Scientist: The target is a farnesoic acid O-methyl transferase domain-containing protein from mosquitoes (Culicidae), possibly a single domain of it: MKVVLLVALVQFSAASRSYHGNNVNTFEATYGCLQYSTNHGYEYAHPYYSTAKFENLKVTPGNVTYMRMGVLARNDGHIRLSPVEYPYDKTEMNELVLSGWANTAIEIRRYTRTDHKTRINNRVFLHTRSDGLLSEFSPMMFTMSIDTHGNVRLVKDGDEYPFIEFKDPKISFKYIGFCNWDAPAIYFFDCPFEVDHRKCEGIAFT

The starting nanobody, numbered sequentially along its chain, is: QVQLQESGGGLVQAGGSLRLSCAASGSSISSYDMGWYRQAPGKQREFVAISMSLTTKYAGSVKGRFTISRDNAKNTVYLQMNSLEPEDTAVYYCNVQRGPYDYWGQGTQVTVSA

Co-folded model of the target and the binder:
Amino acid sequence: MKVVLLVALVQFSAASRSYHGNNVNTFEATYGCLQYSTNHGYEYAHPYYSTAKFENLKVTPGNVTYMRMGVLARNDGHIRLSPVEYPYDKTEMNELVLSGWANTAIEIRRYTRTDHKTRINNRVFLHTRSDGLLSEFSPMMFTMSIDTHGNVRLVKDGDEYPFIEFKDPKISFKYIGFCNWDAPAIYFFDCPFEVDHRKCEGIAFT
Amino acid sequence: QVQLQESGGGLVQAGGSLRLSCAASGSSISSYDMGWYRQAPGKQREFVAISMSLTTKYAGSVKGRFTISRDNAKNTVYLQMNSLEPEDTAVYYCNVQRGPYDYWGQGTQVTVSA
Repeated sequence: MKVVLLVALVQFSAASRSYHGNNVNTFEATYGCLQYSTNHGYEYAHPYYSTAKFENLKVTPGNVTYMRMGVLARNDGHIRLSPVEYPYDKTEMNELVLSGWANTAIEIRRYTRTDHKTRINNRVFLHTRSDGLLSEFSPMMFTMSIDTHGNVRLVKDGDEYPFIEFKDPKISFKYIGFCNWDAPAIYFFDCPFEVDHRKCEGIAFT
Repeated sequence: QVQLQESGGGLVQAGGSLRLSCAASGSSISSYDMGWYRQAPGKQREFVAISMSLTTKYAGSVKGRFTISRDNAKNTVYLQMNSLEPEDTAVYYCNVQRGPYDYWGQGTQVTVSA
């Protein structure tokens, strides 16, 4: 029995089981996150979620914003950062492509979206190799930080240094969207920074 | 992997016309968005036109003068440029959008003399 996991209100049965000893269930890191699953492809009109409704964002006194997220997919984690909920009328926005090109590269970009299918004026800030960043068997959990100068860092759970770092002085968003390409994807977002493993929870396996 | 080769650029007087071609190889383009961009000396690459499955879009500066079209049997996209102005002078690049990815040609020079 354990020490650890999600939690929440009493009404949610916390029927989780935890293997005592080494922590072998990597999905425990997703407890408390909101979740979006998709198999609809890149051009589907995926929803965008308002960051104003997130419960777990952290903002430091120096105005650095932190948000923890995760991706479960064999390739192509797509995180869209939009100033509006429906960015279909010449909206400038950012996209993080985590392990595109069949799980081999990361690309960070800004473009103008003209509808749910099409982007124009794509500007690439970073394109770098990332062999094996994502897995369909274990969520890749990370924290994104953004300061007031547009410096952005992504750091995996448990790591000290970012796996991606870039600067976009124009970065500004109120909504986060998620999509997939040719593989299904599950996204975890608005994740707590301290995962509650209690409950020991009798968190259900269902 | 899609590879793109542009052709049809050249020198033309203001008011003239040119037709650019972009031949694709390595994959069929019939289901992808195809577009044209241009880059003048000292400026950033800018959008010109894009052909999507059911519609087309143009930059405001070229609307009414330029027409994008495609021939899926030849795996080729075209840009017909009419009423050319000196401000249209640039290297023109073909672009394919395959889902989340962009592929680019090497460019063809268009020069419009006054």

Colleague: All the structures and binding effects here are predicted by computation, not measured in a laboratory.

Scientist: In CDR3, the binder's R98 rests against the target's W181. What does R98K do?

Colleague: The variant is expected to bind about as well as the starting design, which remains the current lead. Lysine only grazes W181, so close contact there seems dispensable, at least with another long, positive side chain.

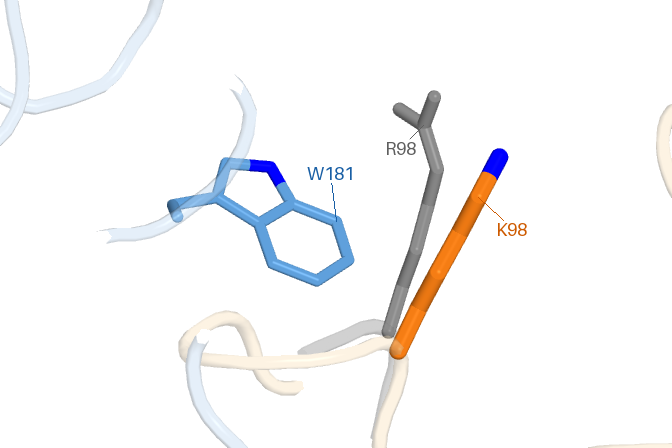
R98K beside the target's W181, with the old side chain in gray, the new one in orange and target residues in blue. These views use one predicted model apiece and draw its polar contacts as dashes; the discussion ignores those that don't recur across predictions.

Scientist: Next door, the binder's G99 hydrogen-bonds through its backbone to the target's R119. What about G99F?

Colleague: That is expected to be a much weaker binder. No reliable bound arrangement emerges, so there are no new contacts to read. Glycine fits tight spaces and unusual backbone bends, and phenylalanine probably cannot do the same here.

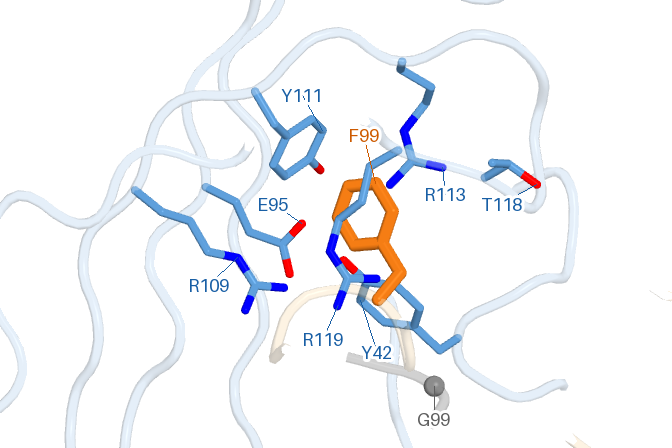
G99F laid onto the earlier design's pose, with target residues including Y42, R109 and R119.

Scientist: I50 in the binder's CDR2 only brushes the target's T118. How does I50W fare?

Colleague: It is expected to be a weaker binder. Tryptophan gets no better hold on T118, while the binder's D33 loses its hydrogen bond to that residue and its K57 stops packing against the target's T114. The extra bulk seems to disturb its neighbors without adding anything.

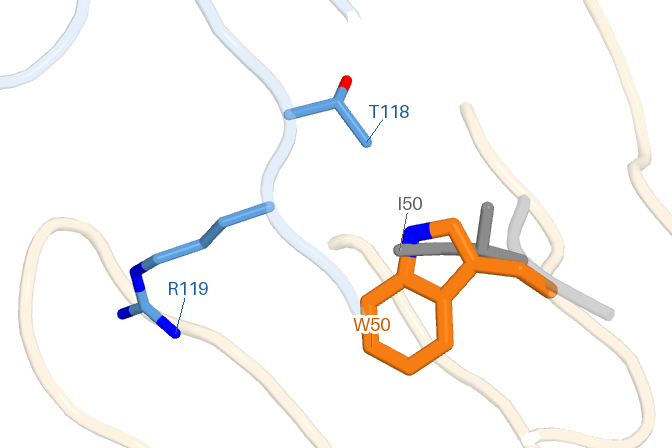
I50W with the target's T118 and R119.

Scientist: K57, also in CDR2, lies against the target's T114, hydrogen-bonds to its backbone and forms a salt bridge with the target's D115. What happens with K57Y?

Colleague: This variant is expected to be a stronger binder and becomes the current lead. Tyrosine gives up those contacts and settles against the target's K90 and I120. Its ring offers a broad surface to isoleucine and to the carbon stretch of lysine, which may be worth more than an exposed salt bridge. The gain comes even though the binder's D102 loses a hydrogen bond to the target's N122.

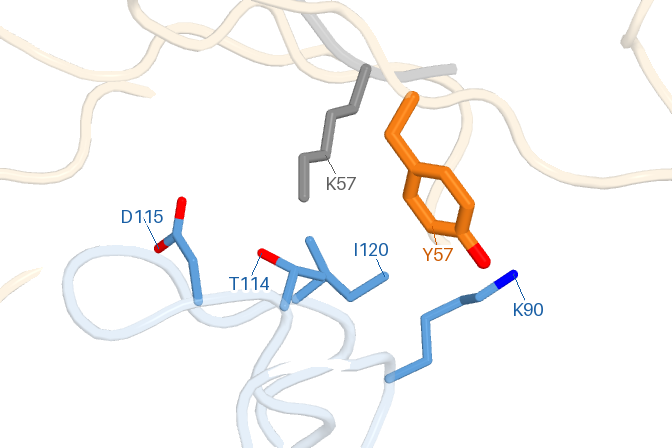
K57Y with the target's K90, T114, D115 and I120.

Scientist: The binder's Y101 in CDR3 hydrogen-bonds to the target's D76 and to the backbone of the target's W101, and packs against both W101 and W181. And Y101W?

Colleague: Expect a far weaker binder than the current lead, with no dependable placement on the target. Tryptophan is still aromatic, but it is larger and lacks the hydroxyl. The site probably needs tyrosine's particular shape and hydrogen bonding.

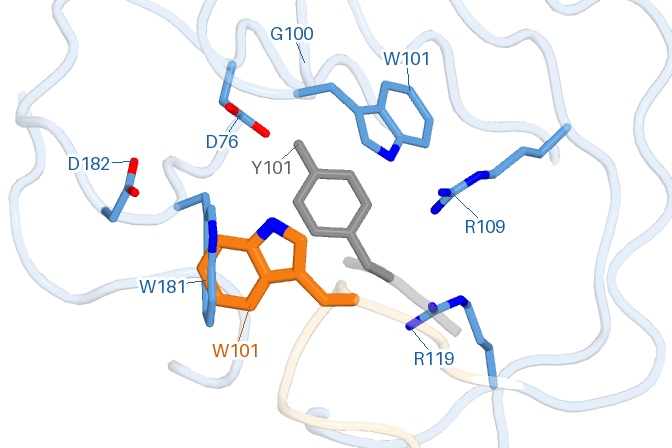
The binder's Y101W laid onto the earlier design's pose, with target residues including D76, W101 and W181.

Scientist: In CDR2, the binder's M52 leans on the target's T118. What does M52I change?

Colleague: The result is expected to be a weaker binder. Isoleucine still leans on T118, and the binder's D102 even regains its bond to the target's N122, so the contacts don't explain the drop. Possibly a bulky branch so near the backbone fits less well than flexible methionine.

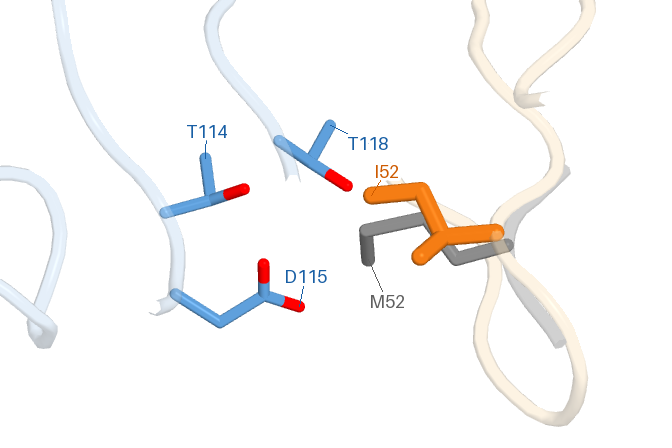
M52I with the target's T114, D115 and T118.

Scientist: The binder's D33 in CDR1 sits against the target's T118 and hydrogen-bonds to it. How about D33P?

Colleague: Predicted binding is essentially unchanged, so the current lead keeps its aspartate. Proline maintains the packing on T118 without the hydrogen bond, and the binder's framework residue F47 loses a backbone bond to the target's N121. Aspartate's polar contact seems replaceable.

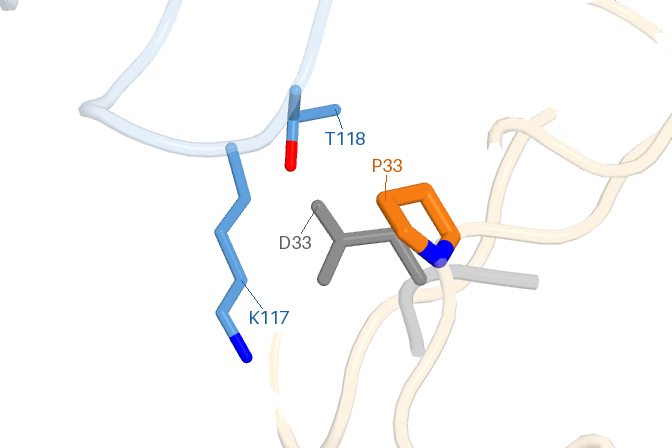
D33P with the target's K117 and T118.

Scientist: Q97 in the binder's CDR3 lies along the target's R119 and hydrogen-bonds to its backbone. What is the outcome for Q97W?

Colleague: A much weaker binder is expected, and the prediction finds no convincing complex. A slim glutamine can follow the arginine while offering its amide to the backbone. A rigid double ring probably cannot reproduce that fit.

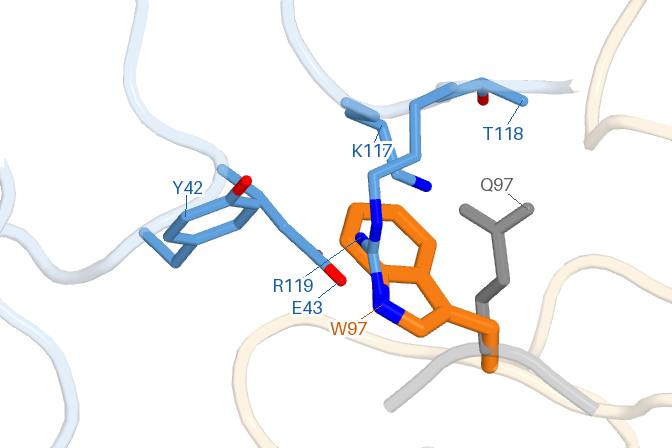
Q97W laid onto the earlier design's pose, with target residues including Y42, T118 and R119.

Scientist: Back to the binder's Y101, with its two hydrogen bonds and its packing on the target's two tryptophans. What does Y101M do?

Colleague: It too is expected to be a far weaker binder. Methionine keeps only the packing against the target's W101, losing both hydrogen bonds and the W181 contact. Together with the tryptophan result, this suggests that neither hydrophobicity nor an aromatic ring alone is enough.

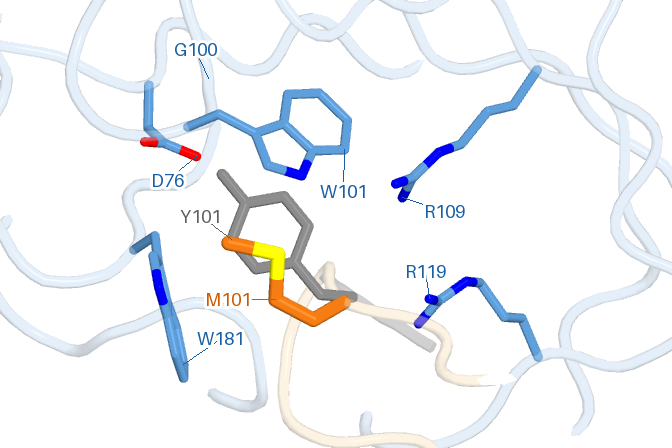
The binder's Y101M with target residues including D76, W101 and W181.

Scientist: And M52A, shortening the binder side chain that rests on the target's T118?

Colleague: That variant is expected to bind about as well as the current lead, and is not kept. Alanine still touches T118, and the binder's S31 and D33 gain a backbone hydrogen bond and a salt bridge, respectively, with the target's K117. Meanwhile, the binder's Y37 and F47 lose their bonds to the target's N121, with Y37 switching to the N122 backbone. The gains and losses may cancel.

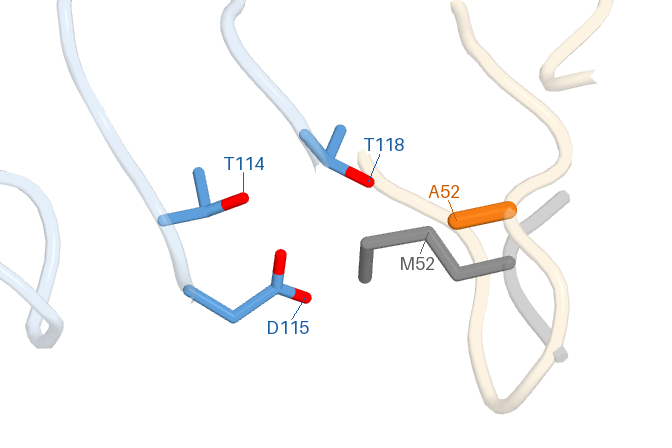
M52A with the target's T114, D115 and T118.

Scientist: What about R98G, removing the binder side chain that lies on the target's W181?

Colleague: It is expected to be a much weaker binder, with no trustworthy binding geometry. Since lysine is tolerated while hardly touching W181, that lost contact is unlikely to be the whole reason. A second glycine beside the binder's G99 may make CDR3 too floppy, or the positive charge may matter.

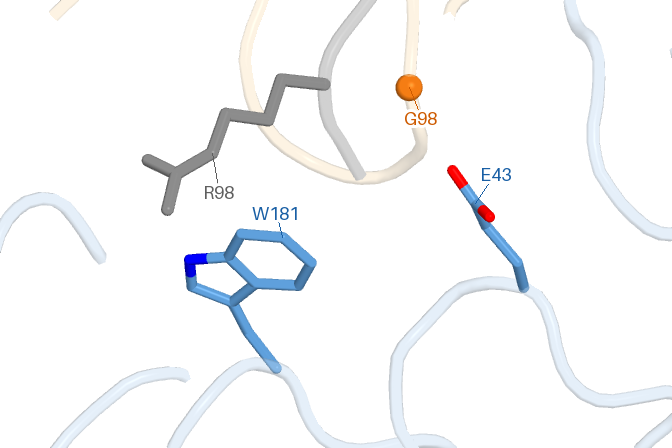
R98G laid onto the earlier design's pose, with the target's E43 and W181.

Scientist: The binder still has M52 against the target's T118. How does M52S compare?

Colleague: This one is expected to be a stronger binder, and it takes over as the current lead. Serine hydrogen-bonds to T118. The binder's I50 now packs on T118 as well, its L54 packs on the target's D115, and its D33 forms a salt bridge with the target's K117. Alanine also allows that bridge without a net gain, so the likely advantage is small size combined with a hydroxyl that can pair with threonine.

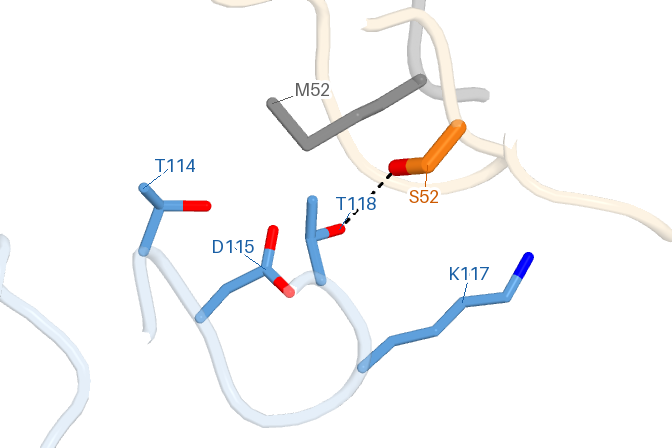
M52S with the target's T114, D115, K117 and T118.

Scientist: What happens with G99I, at the binder glycine whose backbone bonds to the target's R119?

Colleague: The variant is expected to be a far weaker binder. Isoleucine packs on the target's Y42 and E43, and its backbone bonds to W181 instead of R119. The binder's Y37 and F47 gain packing on the target's N121, and its Y101 on the target's G100, but its R98 leaves W181 and its L54 leaves the target's H116. As with phenylalanine, a bulky side chain seems to unseat the loop, and the new contacts don't compensate.

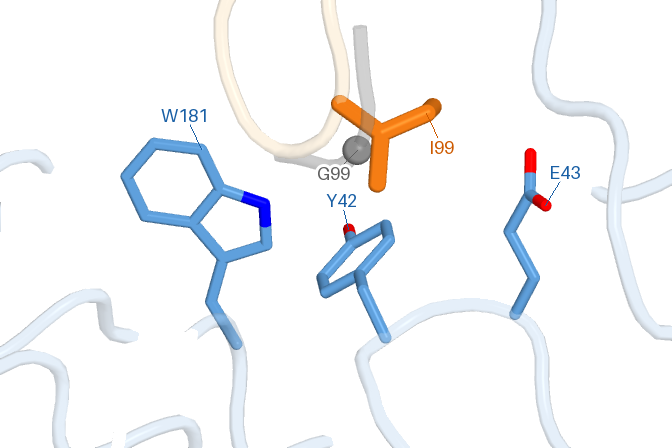
G99I with the target's Y42, E43 and W181.

Scientist: In the current lead, the binder's D33 has that salt bridge with the target's K117, but also sits near the like-charged target residue E43. What does D33P do in this setting?

Colleague: Now it is expected to give a stronger binder, which becomes the current lead. Proline packs on the target's K117 and T118. The binder's S52 and T55 both gain hydrogen bonds to the target's D115, and T55 packs against it too. Removing the repulsion from E43 may help, as may a stiffer CDR1. The same substitution is neutral alongside M52, so its benefit appears to depend on serine at the binder's position 52.

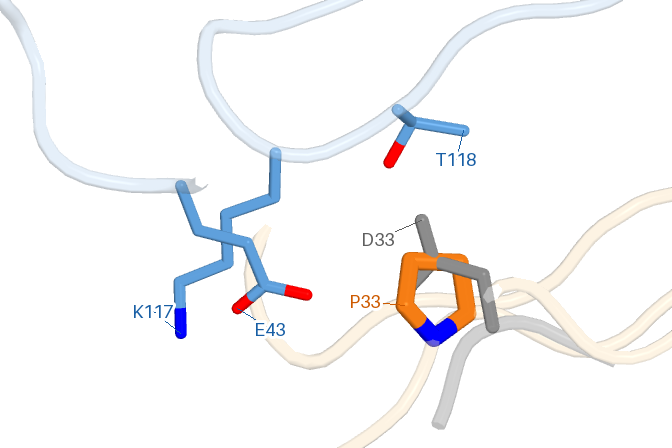
D33P with the target's E43, K117 and T118.

Scientist: The binder's S53 in CDR2 hydrogen-bonds to the target's K117. What about S53Q?

Colleague: No real change in binding is expected, and the current lead stays. Glutamine makes a hydrogen bond to K117 too, so its extra length apparently adds little.

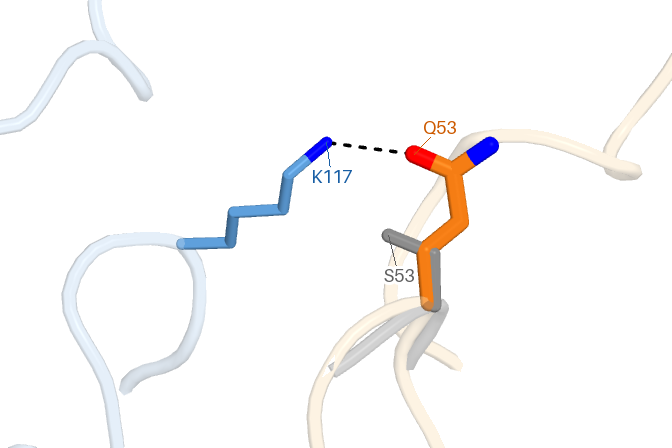
S53Q with the target's K117.

Scientist: Which design comes out best overall?

Colleague: The one carrying K57Y, M52S and D33P. It has a confidently predicted interface and is expected to be a much stronger binder than the starting design: QVQLQESGGGLVQAGGSLRLSCAASGSSISSYPMGWYRQAPGKQREFVAISSSLTTYYAGSVKGRFTISRDNAKNTVYLQMNSLEPEDTAVYYCNVQRGPYDYWGQGTQVTVSA

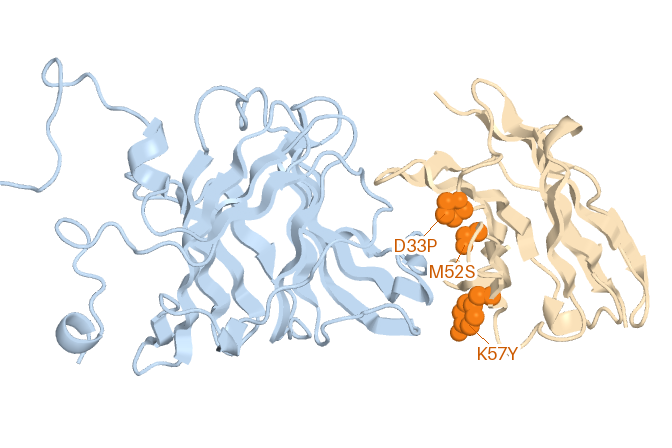
The whole final complex, with the target in pale blue, the binder in pale orange and the side chains that differ from the start as orange spheres.

Scientist: So what does this target want from a binder?

Colleague: The predictions favor keeping the binder's CDR3 as it is: slim, polar Q97 and tiny G99 along the target's R119, and Y101 bonding to the target's D76 and packing on its W101 and W181. Binder position 98 accepts arginine or lysine. The binder's P100 contacts the target's Y42, H78, R109, R119 and W181, its D102 pairs with R119, and its framework Y37 and F47 meet the target's N121 and I120, though none of those four is varied here.

Around the target's stretch from T114 to I120, the predictions favor an aromatic tyrosine at binder position 57, reaching I120 and K90, and a small hydroxyl side chain at 52, bonding to D115 and T118. With that serine in place, they prefer proline to aspartate at 33, while either serine or glutamine serves at 53. They disfavor bulky side chains at binder position 99, tryptophan at 50 or 97, isoleucine at 52, glycine at 98, and tryptophan or methionine in place of Y101.